# Nanobody variants against ribosomal protein uL24

The target was bacterial large ribosomal subunit protein uL24: MARIKKNDQVKIISGKDKGKTGKILRVLADQDRVVVEKLNLVKKHLKPTQQNPQGGIIEKEMGIHISNVMLLDPKSGEITRVGYREGKKGKKERYAKKSGERISA

The starting design was a nanobody of 118 residues: ELQLVESGGGLVQAGGSLTVSCAASGFTFDYGSMHWSRQAPGKERELVATIFSDGGPRYADTVKGRFTISRDNAKNTLYLQMNSLKPEDTAMYYCARIEYDPSYKVYWGQGTQVTVSG

Backbone model:
Amino acid sequence: MARIKKNDQVKIISGKDKGKTGKILRVLADQDRVVVEKLNLVKKHLKPTQQNPQGGIIEKEMGIHISNVMLLDPKSGEITRVGYREGKKGKKERYAKKSGERISA
Amino acid sequence: ELQLVESGGGLVQAGGSLTVSCAASGFTFDYGSMHWSRQAPGKERELVATIFSDGGPRYADTVKGRFTISRDNAKNTLYLQMNSLKPEDTAMYYCARIEYDPSYKVYWGQGTQVTVSG
């Protein structure tokens, strides 16, 4: 079971953006990176394509390595280590170790 | 199907105000960010404002203090309130949505023309 999932609330614990928080928009599992809303923003010149023929300049969040990220406890909003336990219908679930709260994405 | 439809553009005198709207459908509106961009004649389309899923805004320096981005999640509508308009603000205004899964894609509306005279 993955520690970090789309829609998790996280805090950056090292590197660029240290101390900032945001929501996971995408997990780049093949790179061990996550895209966190508002963080690691860069300007990109989109090349014209068939799906986006005008191209243009956008800002998008670039990936942040998962080692720099910790989940936030859904109850307290503080960083937490993640535990795993048997949930409903025998399915494994994540929980915040400090509070015991279930982490659902 | 993802759709974005802008409206509310028009002709306005310098110093005036105008609000443009973007009706959105085909995605979870309150998930992720929404954007306004603009394209003046002969220029590259540029980012004007972003509203993030928590409601926090971000603005280009050229419009900061004059423009306000907002969204009404109940109506699936994005707004851009433009005050103290200048002739340099004349452009086609586009709302945009970036989808991250399964891959990065940028979706644009057809645009609404804002023309600032004088």
């Amino acid at each position: 079971m993955a520690r970090i999932k789309k829609n998790d609330q996280v805090k950056i614990i090292s590197g660029k953006d240290k101390g900032k928080t945001g929501k996971i928009l995408r997990v780049l599992a093949d790179q061990d990176r996550v895209v966190v809303e508002k963080l690691n923003l860069v300007k990109k010149h989109l090349k014209p394509t068939q799906q986006n023929p005008q191209g243009g300049i956008i800002e998008k969040e670039m990936g942040i390595h998962i080692s720099n990220v910790m989940l936030l406890d859904p109850k307290s909003g503080e960083i937490t280590r993640v535990g795993y336990r048997e949930g409903k219908k025998g399915k494994k679930e994540r929980y915040a170790k400090k509070s015991g709260e279930r982490i659902s994405a | 199907e993802l759709q974005l439809v802008e409206s509310g553009g028009g002709l306005v005198q310098a110093g005036g105000s105008l609000t443009v709207s973007c009706a959105a459908s085909g995605f979870t509106f309150d998930y992720g960010s929404m954007h306004w961009s603009r394209q003046a004649p002969g220029k590259e389309r540029e980012l004007v404002a972003t509203i993030f899923s928590d409601g926090g805004p971000r603005y280009a320096d050229t419009v900061k203090g004059r423009f306000t981005i907002s969204r009404d999640n109940a109506k699936n509508t994005l707004y851009l309130q433009m005050n103290s308009l200048k002739p340099e603000d004349t452009a086609m205004y586009y709302c945009a949505r970036i989808e991250y899964d399964p891959s990065y894609k940028v979706y644009w509306g057809q645009g609404t023309q804002v023309t600032v005279s004088g």

The site lay mostly on the target's strands and adjoining loops. Binder CDR1 lay against target K6, N7, K23 and L25, while CDR2 met the charged target residues K23, E37, K38 and E59. CDR3 reached target K6, L25, R26, V35, L46, K60 and E61, and the nanobody framework ran alongside target I57 and I58.

Residues are numbered sequentially along each chain, with no antibody numbering scheme applied. Every structure and binding outcome described here came from computational prediction, not measurement. Each round was compared with the working design, the highest-ranked sequence up to that point.

## Round 1: F52I, S53R and D101Y

The combination of F52I, S53R and D101Y ranked lower than the starting design and was dropped. In CDR2, F52 had rested against target E37 and K38, and S53 had hydrogen-bonded to target K23 and E37. In CDR3, D101 had formed salt bridges with target K6 and R26. The variant could not be placed reliably on the target, and no single replacement could be blamed.

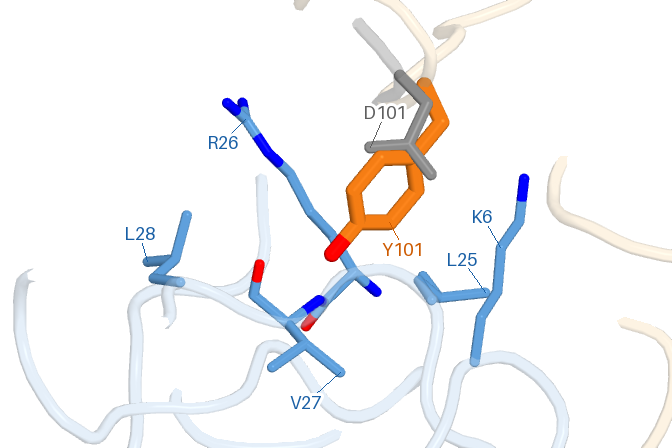
D101Y, laid onto the earlier design's pose near target K6, R26 and L28, with the old side chain gray, the new one orange and target residues blue. In every panel, a dashed line is a polar contact in that particular model; the text follows the consensus of the predictions, so the two can differ.

## Round 2: S53W

On its own, S53W in CDR2 was computed to be strongly unfavorable. The serine had hydrogen-bonded to target K23 and E37, with its backbone also engaging E37, whereas the tryptophan variant had no dependable binding geometry. A large ring probably did not fit where a small hydroxyl had approached the target so closely.

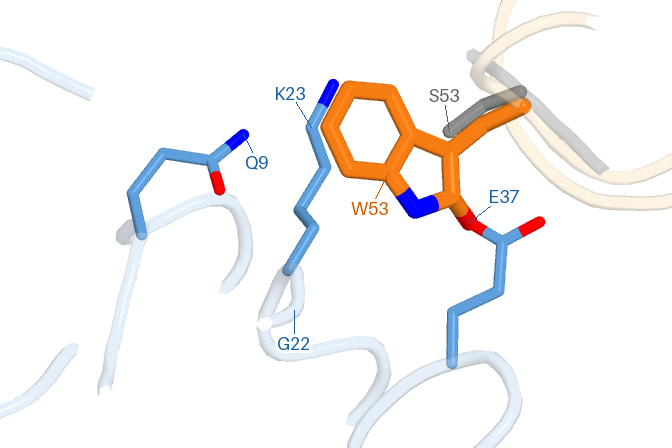
S53W beside target Q9, G22, K23 and E37.

## Round 3: S103R

Computed binding went down with S103R in CDR3. The serine had only grazed target R26. The arginine made similarly faint contact with target Q51, and the binder sat differently on the target. A positive charge near target R26 may have discouraged the original arrangement, although such marginal contacts did not establish a cause.

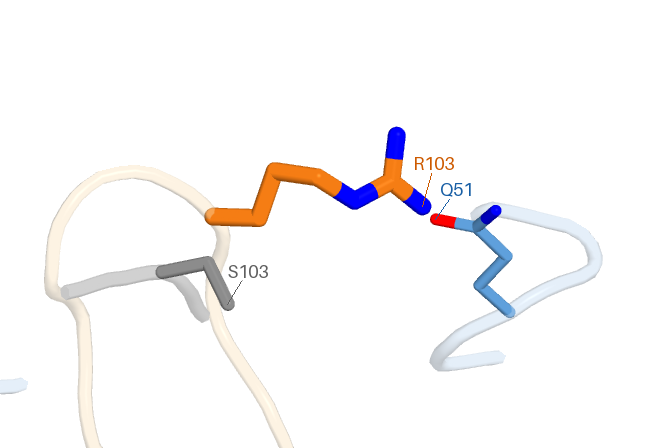
S103R near target Q51, with the old binder laid onto the new pose.

## Round 4: Y104G

The CDR3 replacement Y104G ranked lower. The tyrosine had lain against target K60 and hydrogen-bonded to the backbone of target E61, while glycine scarcely reached K60. Binder I98 gained contact with target I58, but binder D101 lost its salt bridge to target K6, and binder P102 its backbone hydrogen bond to target R26. The ring probably both covered the lysine's hydrocarbon stem and helped position the loop.

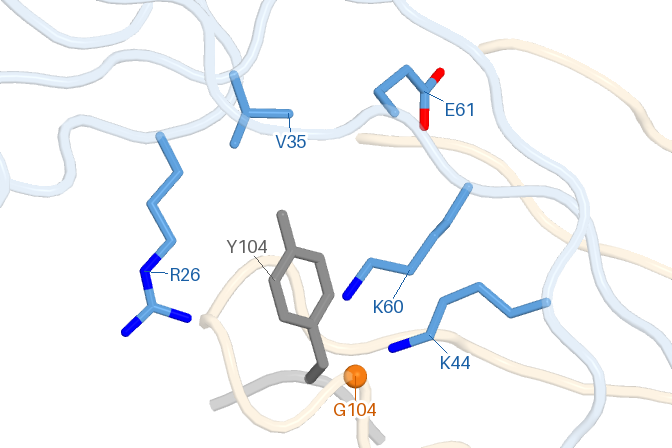
Y104G among target R26, V35, K44, K60 and E61.

## Round 5: G32F, F52Y and D54S

Together, G32F, F52Y and D54S sent computed binding sharply down. G32 in CDR1 had brushed target L25 and E37. In CDR2, F52 had covered target E37 and K38, and D54 had paired with that lysine. No trustworthy complex emerged. Crowding at binder position 32 and loss of the salt bridge were both plausible causes, and the added hydroxyl at position 52 could not be judged separately.

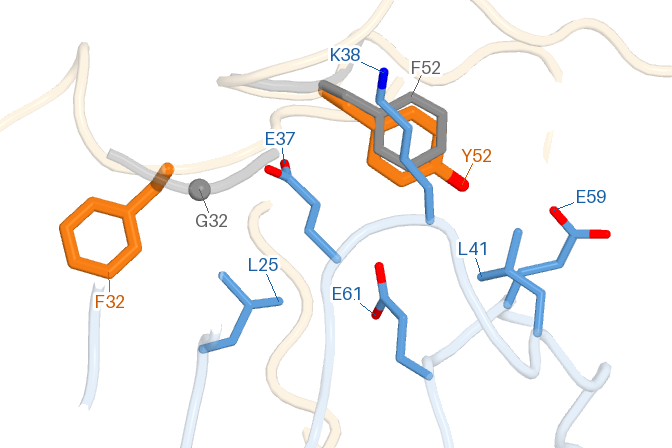
F52Y and G32F, laid onto the earlier design's pose near target L25, E37, K38 and L41.

## Round 6: R58I

R58I in CDR2 was computed to be unfavorable. The arginine had formed a salt bridge with target E59. With isoleucine, the binder shifted to another pose in which the new side chain just skimmed target I57. A short hydrocarbon cannot pair with a carboxylate, so the shift may have reflected the loss of an electrostatic anchor.

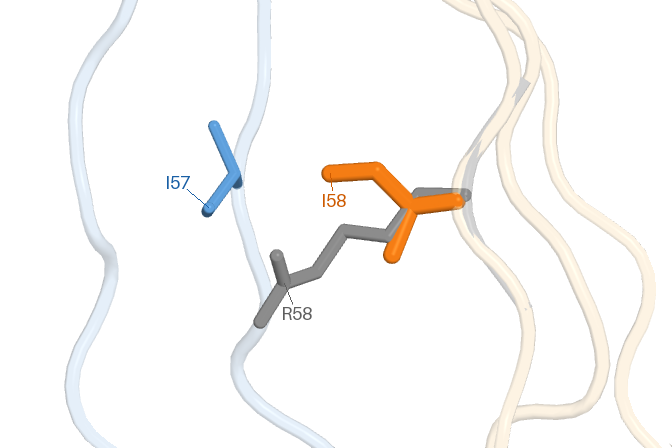
R58I near target I57, with the old binder laid onto the new pose.

## Round 7: D54W

With D54W alone, the design ranked lower. This CDR2 aspartate had made a salt bridge with target K38, and the prediction left the tryptophan's contacts uncertain. Loss of the negative charge, shared with D54S in round 5, was a likely reason, though added bulk may also have mattered.

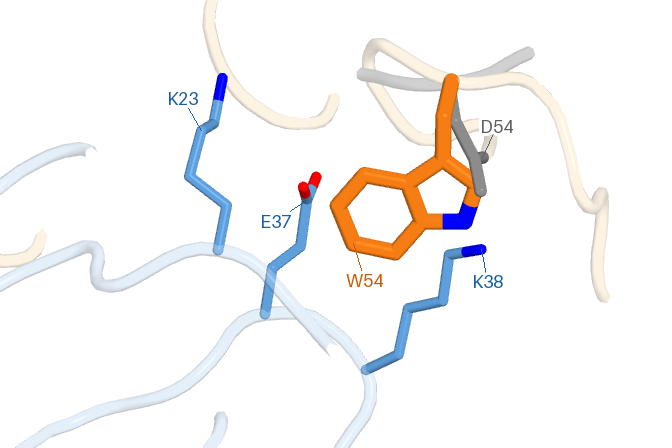
D54W, laid onto the earlier design's pose beside target K23, E37 and K38.

## Round 8: S53H, Y100F and V106M

Computed binding fell when S53H, Y100F and V106M were combined. Binder S53 had hydrogen-bonded to target K23 and E37. In CDR3, Y100 had lain against target L25, R26 and V35 and hydrogen-bonded to target E61, while V106 had met target L46. The variant's placement was unreliable. Phenylalanine lacks the tyrosine hydroxyl and histidine is much larger than serine, so either could have cost polar contacts, but the effects were not separated.

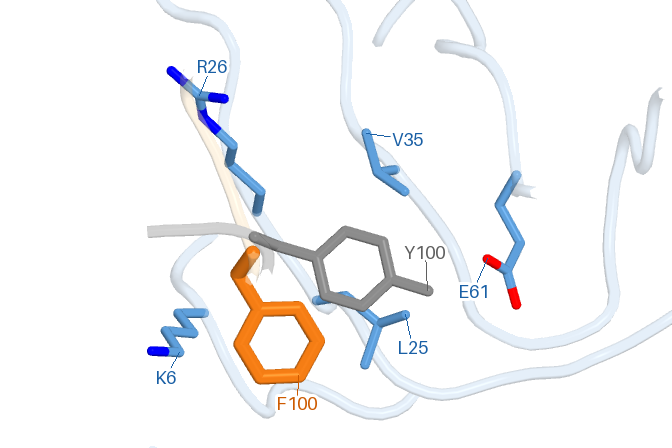
Y100F, laid onto the earlier design's pose among target L25, R26, V35 and E61.

## Round 9: I98L, Y104H and V106W

The CDR3 replacements I98L, Y104H and V106W ranked far lower as a group. Binder I98 had been at the fringe of target I58 and E59, binder Y104 had engaged target K60 and E61, and binder V106 had sat against target L46. Reshaping all three may have spoiled the loop's fit, but the modelled complex was too uncertain to show how.

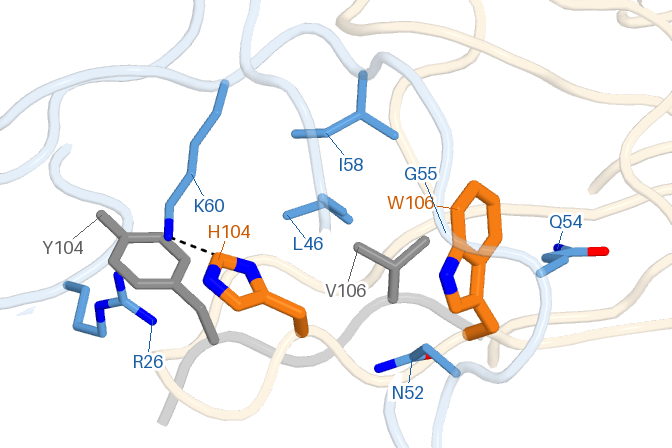
V106W and Y104H near target R26, L46, I58 and K60.

## Round 10: G32A

G32A in CDR1 ranked higher and replaced the starting sequence as the working design. Glycine had brushed target L25 and E37, yet alanine made no consistent target contact. Among its binder neighbors, S33 gained a hydrogen bond to target E37, and Y31 gained a backbone hydrogen bond to target K23. Y31 also lost its contacts with target K6 and N7 and its hydrogen bond to the target L25 backbone. The benefit was probably indirect, with the methyl group altering how the loop sat.

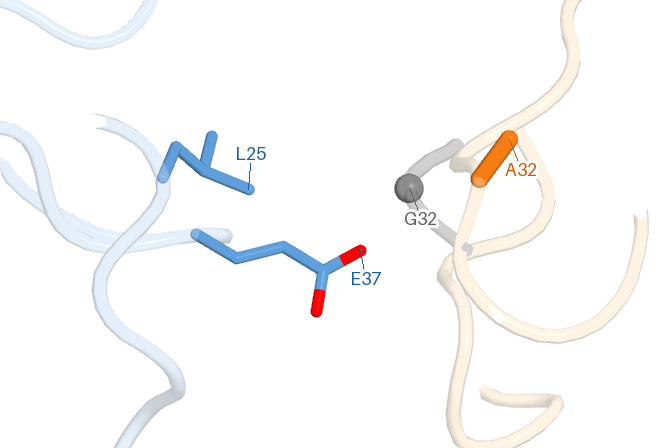
G32A beside target L25 and E37.

## Round 11: R58N

Made on the design carrying A32, R58N was computed to be highly unfavorable. Here the CDR2 arginine had leaned on target L41 as well as pairing with target E59. The asparagine variant found no convincing pose. Although polar, asparagine is short and neutral, and probably could fill neither role.

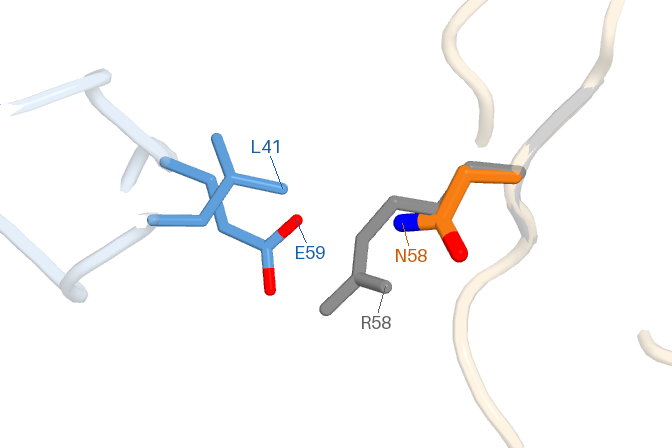
R58N, laid onto the earlier design's pose near target L41 and E59.

## Round 12: R58Y

R58Y ranked far below the working design. Tyrosine could in principle have covered target L41 and donated a hydrogen bond to target E59, the arginine's partners, but no reliable complex was predicted. Size and a polar tip apparently did not substitute for a positive charge on a flexible chain.

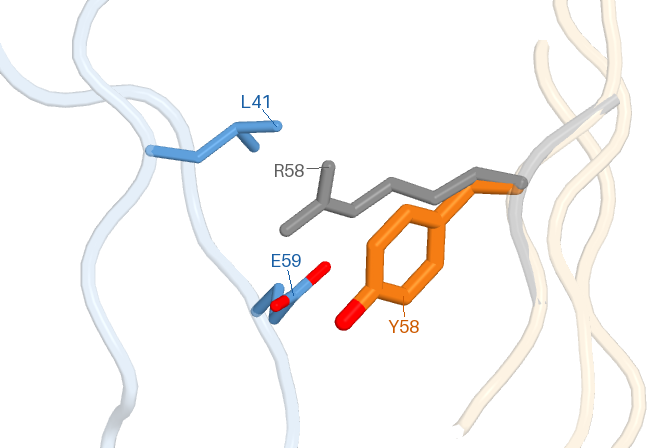
R58Y, laid onto the earlier design's pose beside target L41 and E59.

## Round 13: P57T, R58N and D101G

With P57T, R58N and D101G, computed binding went down steeply. P57 in CDR2 had made no lasting target contact, binder R58 had engaged target L41 and E59, and binder D101 had touched target R26 and formed a salt bridge with target K6. The new contacts could not be determined. Because R58N alone had caused a large drop, the result said little about the other replacements.

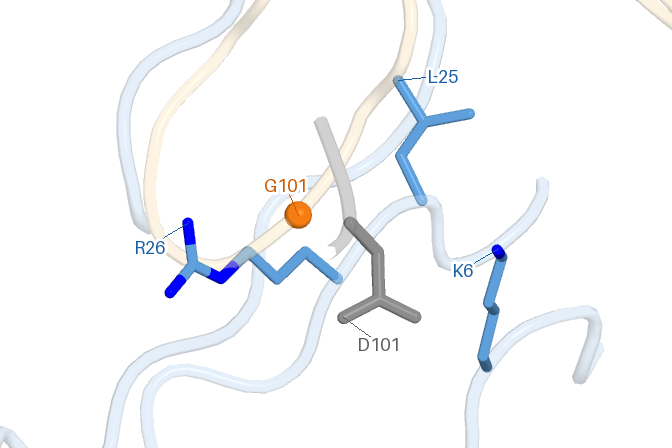
D101G, laid onto the earlier design's pose near target K6, L25 and R26.

## Round 14: D54R, Y100G and S103Y

The variant carrying D54R, Y100G and S103Y ranked much lower. D54R reversed the charge that had paired with target K38. Y100G removed the side chain that had covered target L25 and V35 and hydrogen-bonded to target E61, while S103Y added bulk where serine had hardly reached target R26. The first two seemed the likelier causes, but neither was isolated and the binder's position was unresolved.

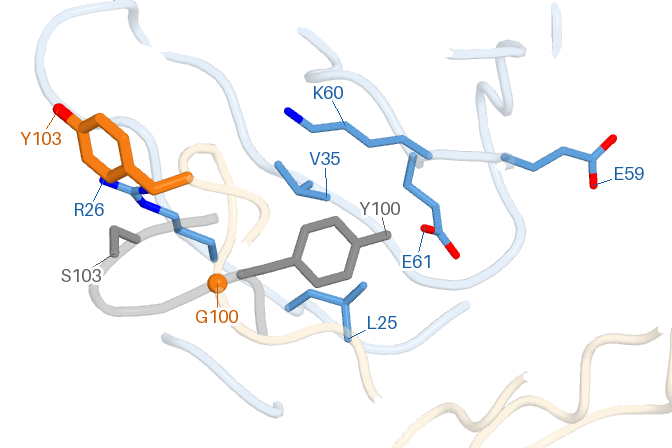
Y100G and S103Y, laid onto the earlier design's pose among target L25, R26, V35 and E61.

## Round 15: R58V

R58V was computed to be strongly unfavorable. Valine offered neither the reach nor the charge with which arginine had met target L41 and E59, and the variant had no well-defined placement. Isoleucine, asparagine, tyrosine and valine had all ranked below arginine, which suggested that the salt bridge was the shared loss.

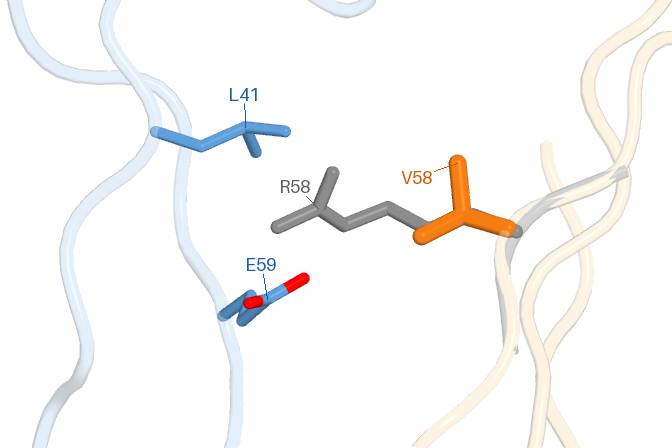
R58V, laid onto the earlier design's pose next to target L41 and E59.

## Round 16: A32G, S33P and D101G

Computed binding went up with A32G, S33P and D101G, and all three were carried into the working design. In CDR1, the restored glycine again brushed target L25 and E37. Proline at position 33 gave up the serine's hydrogen bond to target E37 and settled against both L25 and E37. In CDR3, G101 only skimmed target R26 and L28, without the aspartate's salt bridge to target K6.

Binder Y31 regained contact with target K6 and N7 and hydrogen-bonded to the N7 backbone. Hydrogen bonds to target K23 from binder S53 and the Y31 backbone disappeared, as did that from the binder P102 backbone to target R26. Proline's rigid, nonpolar ring may have improved the fit of CDR1 enough to outweigh these losses, but the gain could be assigned only to the combination.

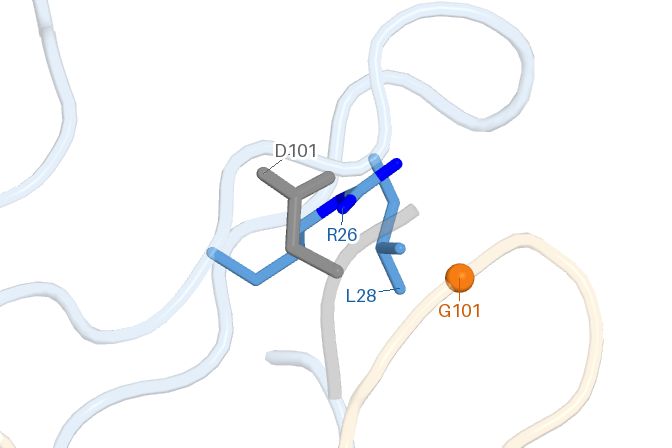
D101G near target R26 and L28, with the old binder laid onto the new pose.

## Round 17: Y104W

Y104W left the ranking essentially unchanged, and tyrosine was kept. In the working design this CDR3 residue lay against target K44, I58 and K60, and tryptophan met the same residues. Either aromatic ring seemed able to cover the isoleucine and the lysine stems, with no evident advantage from the larger one.

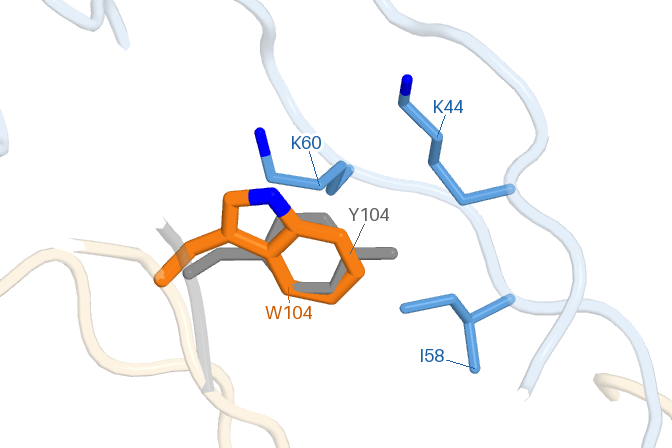
Y104W beside target K44, I58 and K60.

## Round 18: P33T, I98E and Y104W

Combining P33T, I98E and Y104W gave a variant that ranked far lower and was not kept. Binder T33 only grazed target E37, where proline had fitted against L25 and E37. Binder I98 had contacted target K60, whereas E98 met target I58 and brought a negative charge close to target E61. Binder W104 retained target I58 and K60 but exchanged K44 for L46.

Binder S53 recovered its hydrogen bond to target K23, while binder Y31 lost its contacts with target N7 and K23. Since Y104W alone had been neutral, charge repulsion and a looser CDR1 were the likelier explanations, in unknown proportion.

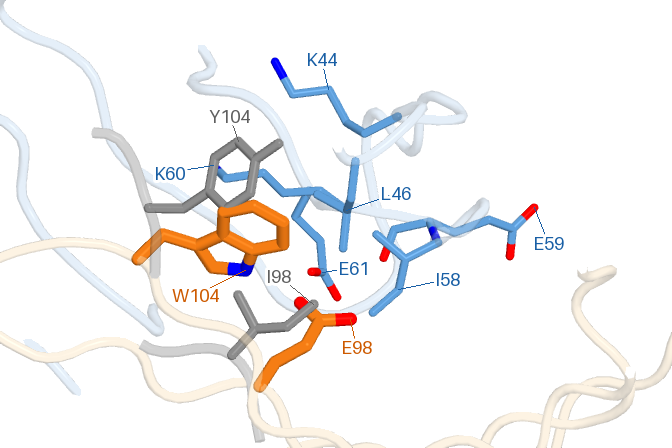
Y104W and I98E among target K44, L46, I58, K60 and E61.

## The final design

The best design overall came from round 16: ELQLVESGGGLVQAGGSLTVSCAASGFTFDYGPMHWSRQAPGKERELVATIFSDGGPRYADTVKGRFTISRDNAKNTLYLQMNSLKPEDTAMYYCARIEYGPSYKVYWGQGTQVTVSG

It ranked far higher than the start, and its interface was predicted with confidence. With position 32 back to glycine, it differed from the starting design only by S33P and D101G.

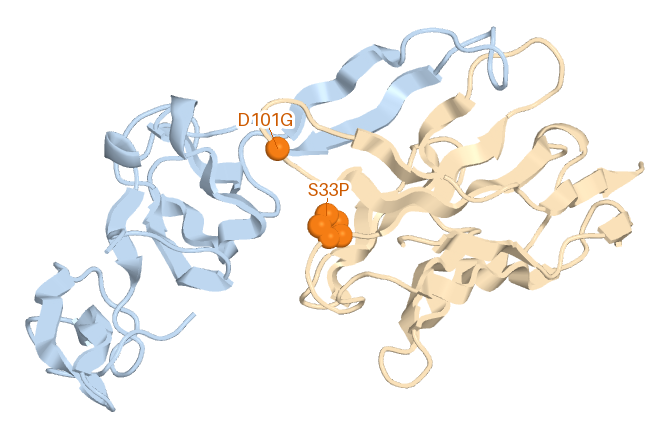
The whole final complex, with the target pale blue, the binder pale orange and the changes from the start, S33P and D101G, as orange spheres.

## What this target wants from a binder

In CDR2, the predictions favored complementary charges and a close polar fit. That meant arginine at 58 against target E59 and L41, aspartate at 54 opposite target K38, and a small hydrogen-bonding serine at 53 beside target E37. Single replacements supported each of these preferences.

Elsewhere they favored rings over the target's nonpolar side chains and lysine stems. Binder position 104 accepted tyrosine or tryptophan against target K44, I58 and K60. Binder Y100 covered target R26, V35 and K60 while hydrogen-bonding to target E61, binder F52 covered target E37 and K38, and the nonpolar binder I98 met target K60, though these positions were changed only in combinations. In CDR1, the best-ranked arrangement had a small residue at 32 and proline at 33 against target L25 and E37. It came with glycine at binder 101, so a salt bridge there appeared dispensable in that setting.

Other modelled contacts were never tested by replacement. Binder Y31 lay across target K6, N7, K23 and L25, and framework residues Q39, E44, R45, L47 and W108 lined target L46, N52 and G55 through E59.

The predictions disfavored neutral residues at binder 58, bulk at 53, loss of the acid at 54, arginine at 103 and removal of the ring at 104. On the weaker evidence of combined replacements, they also argued against a large residue at binder 32, removal of the Y100 side chain, and a negative charge at binder 98 near target E61.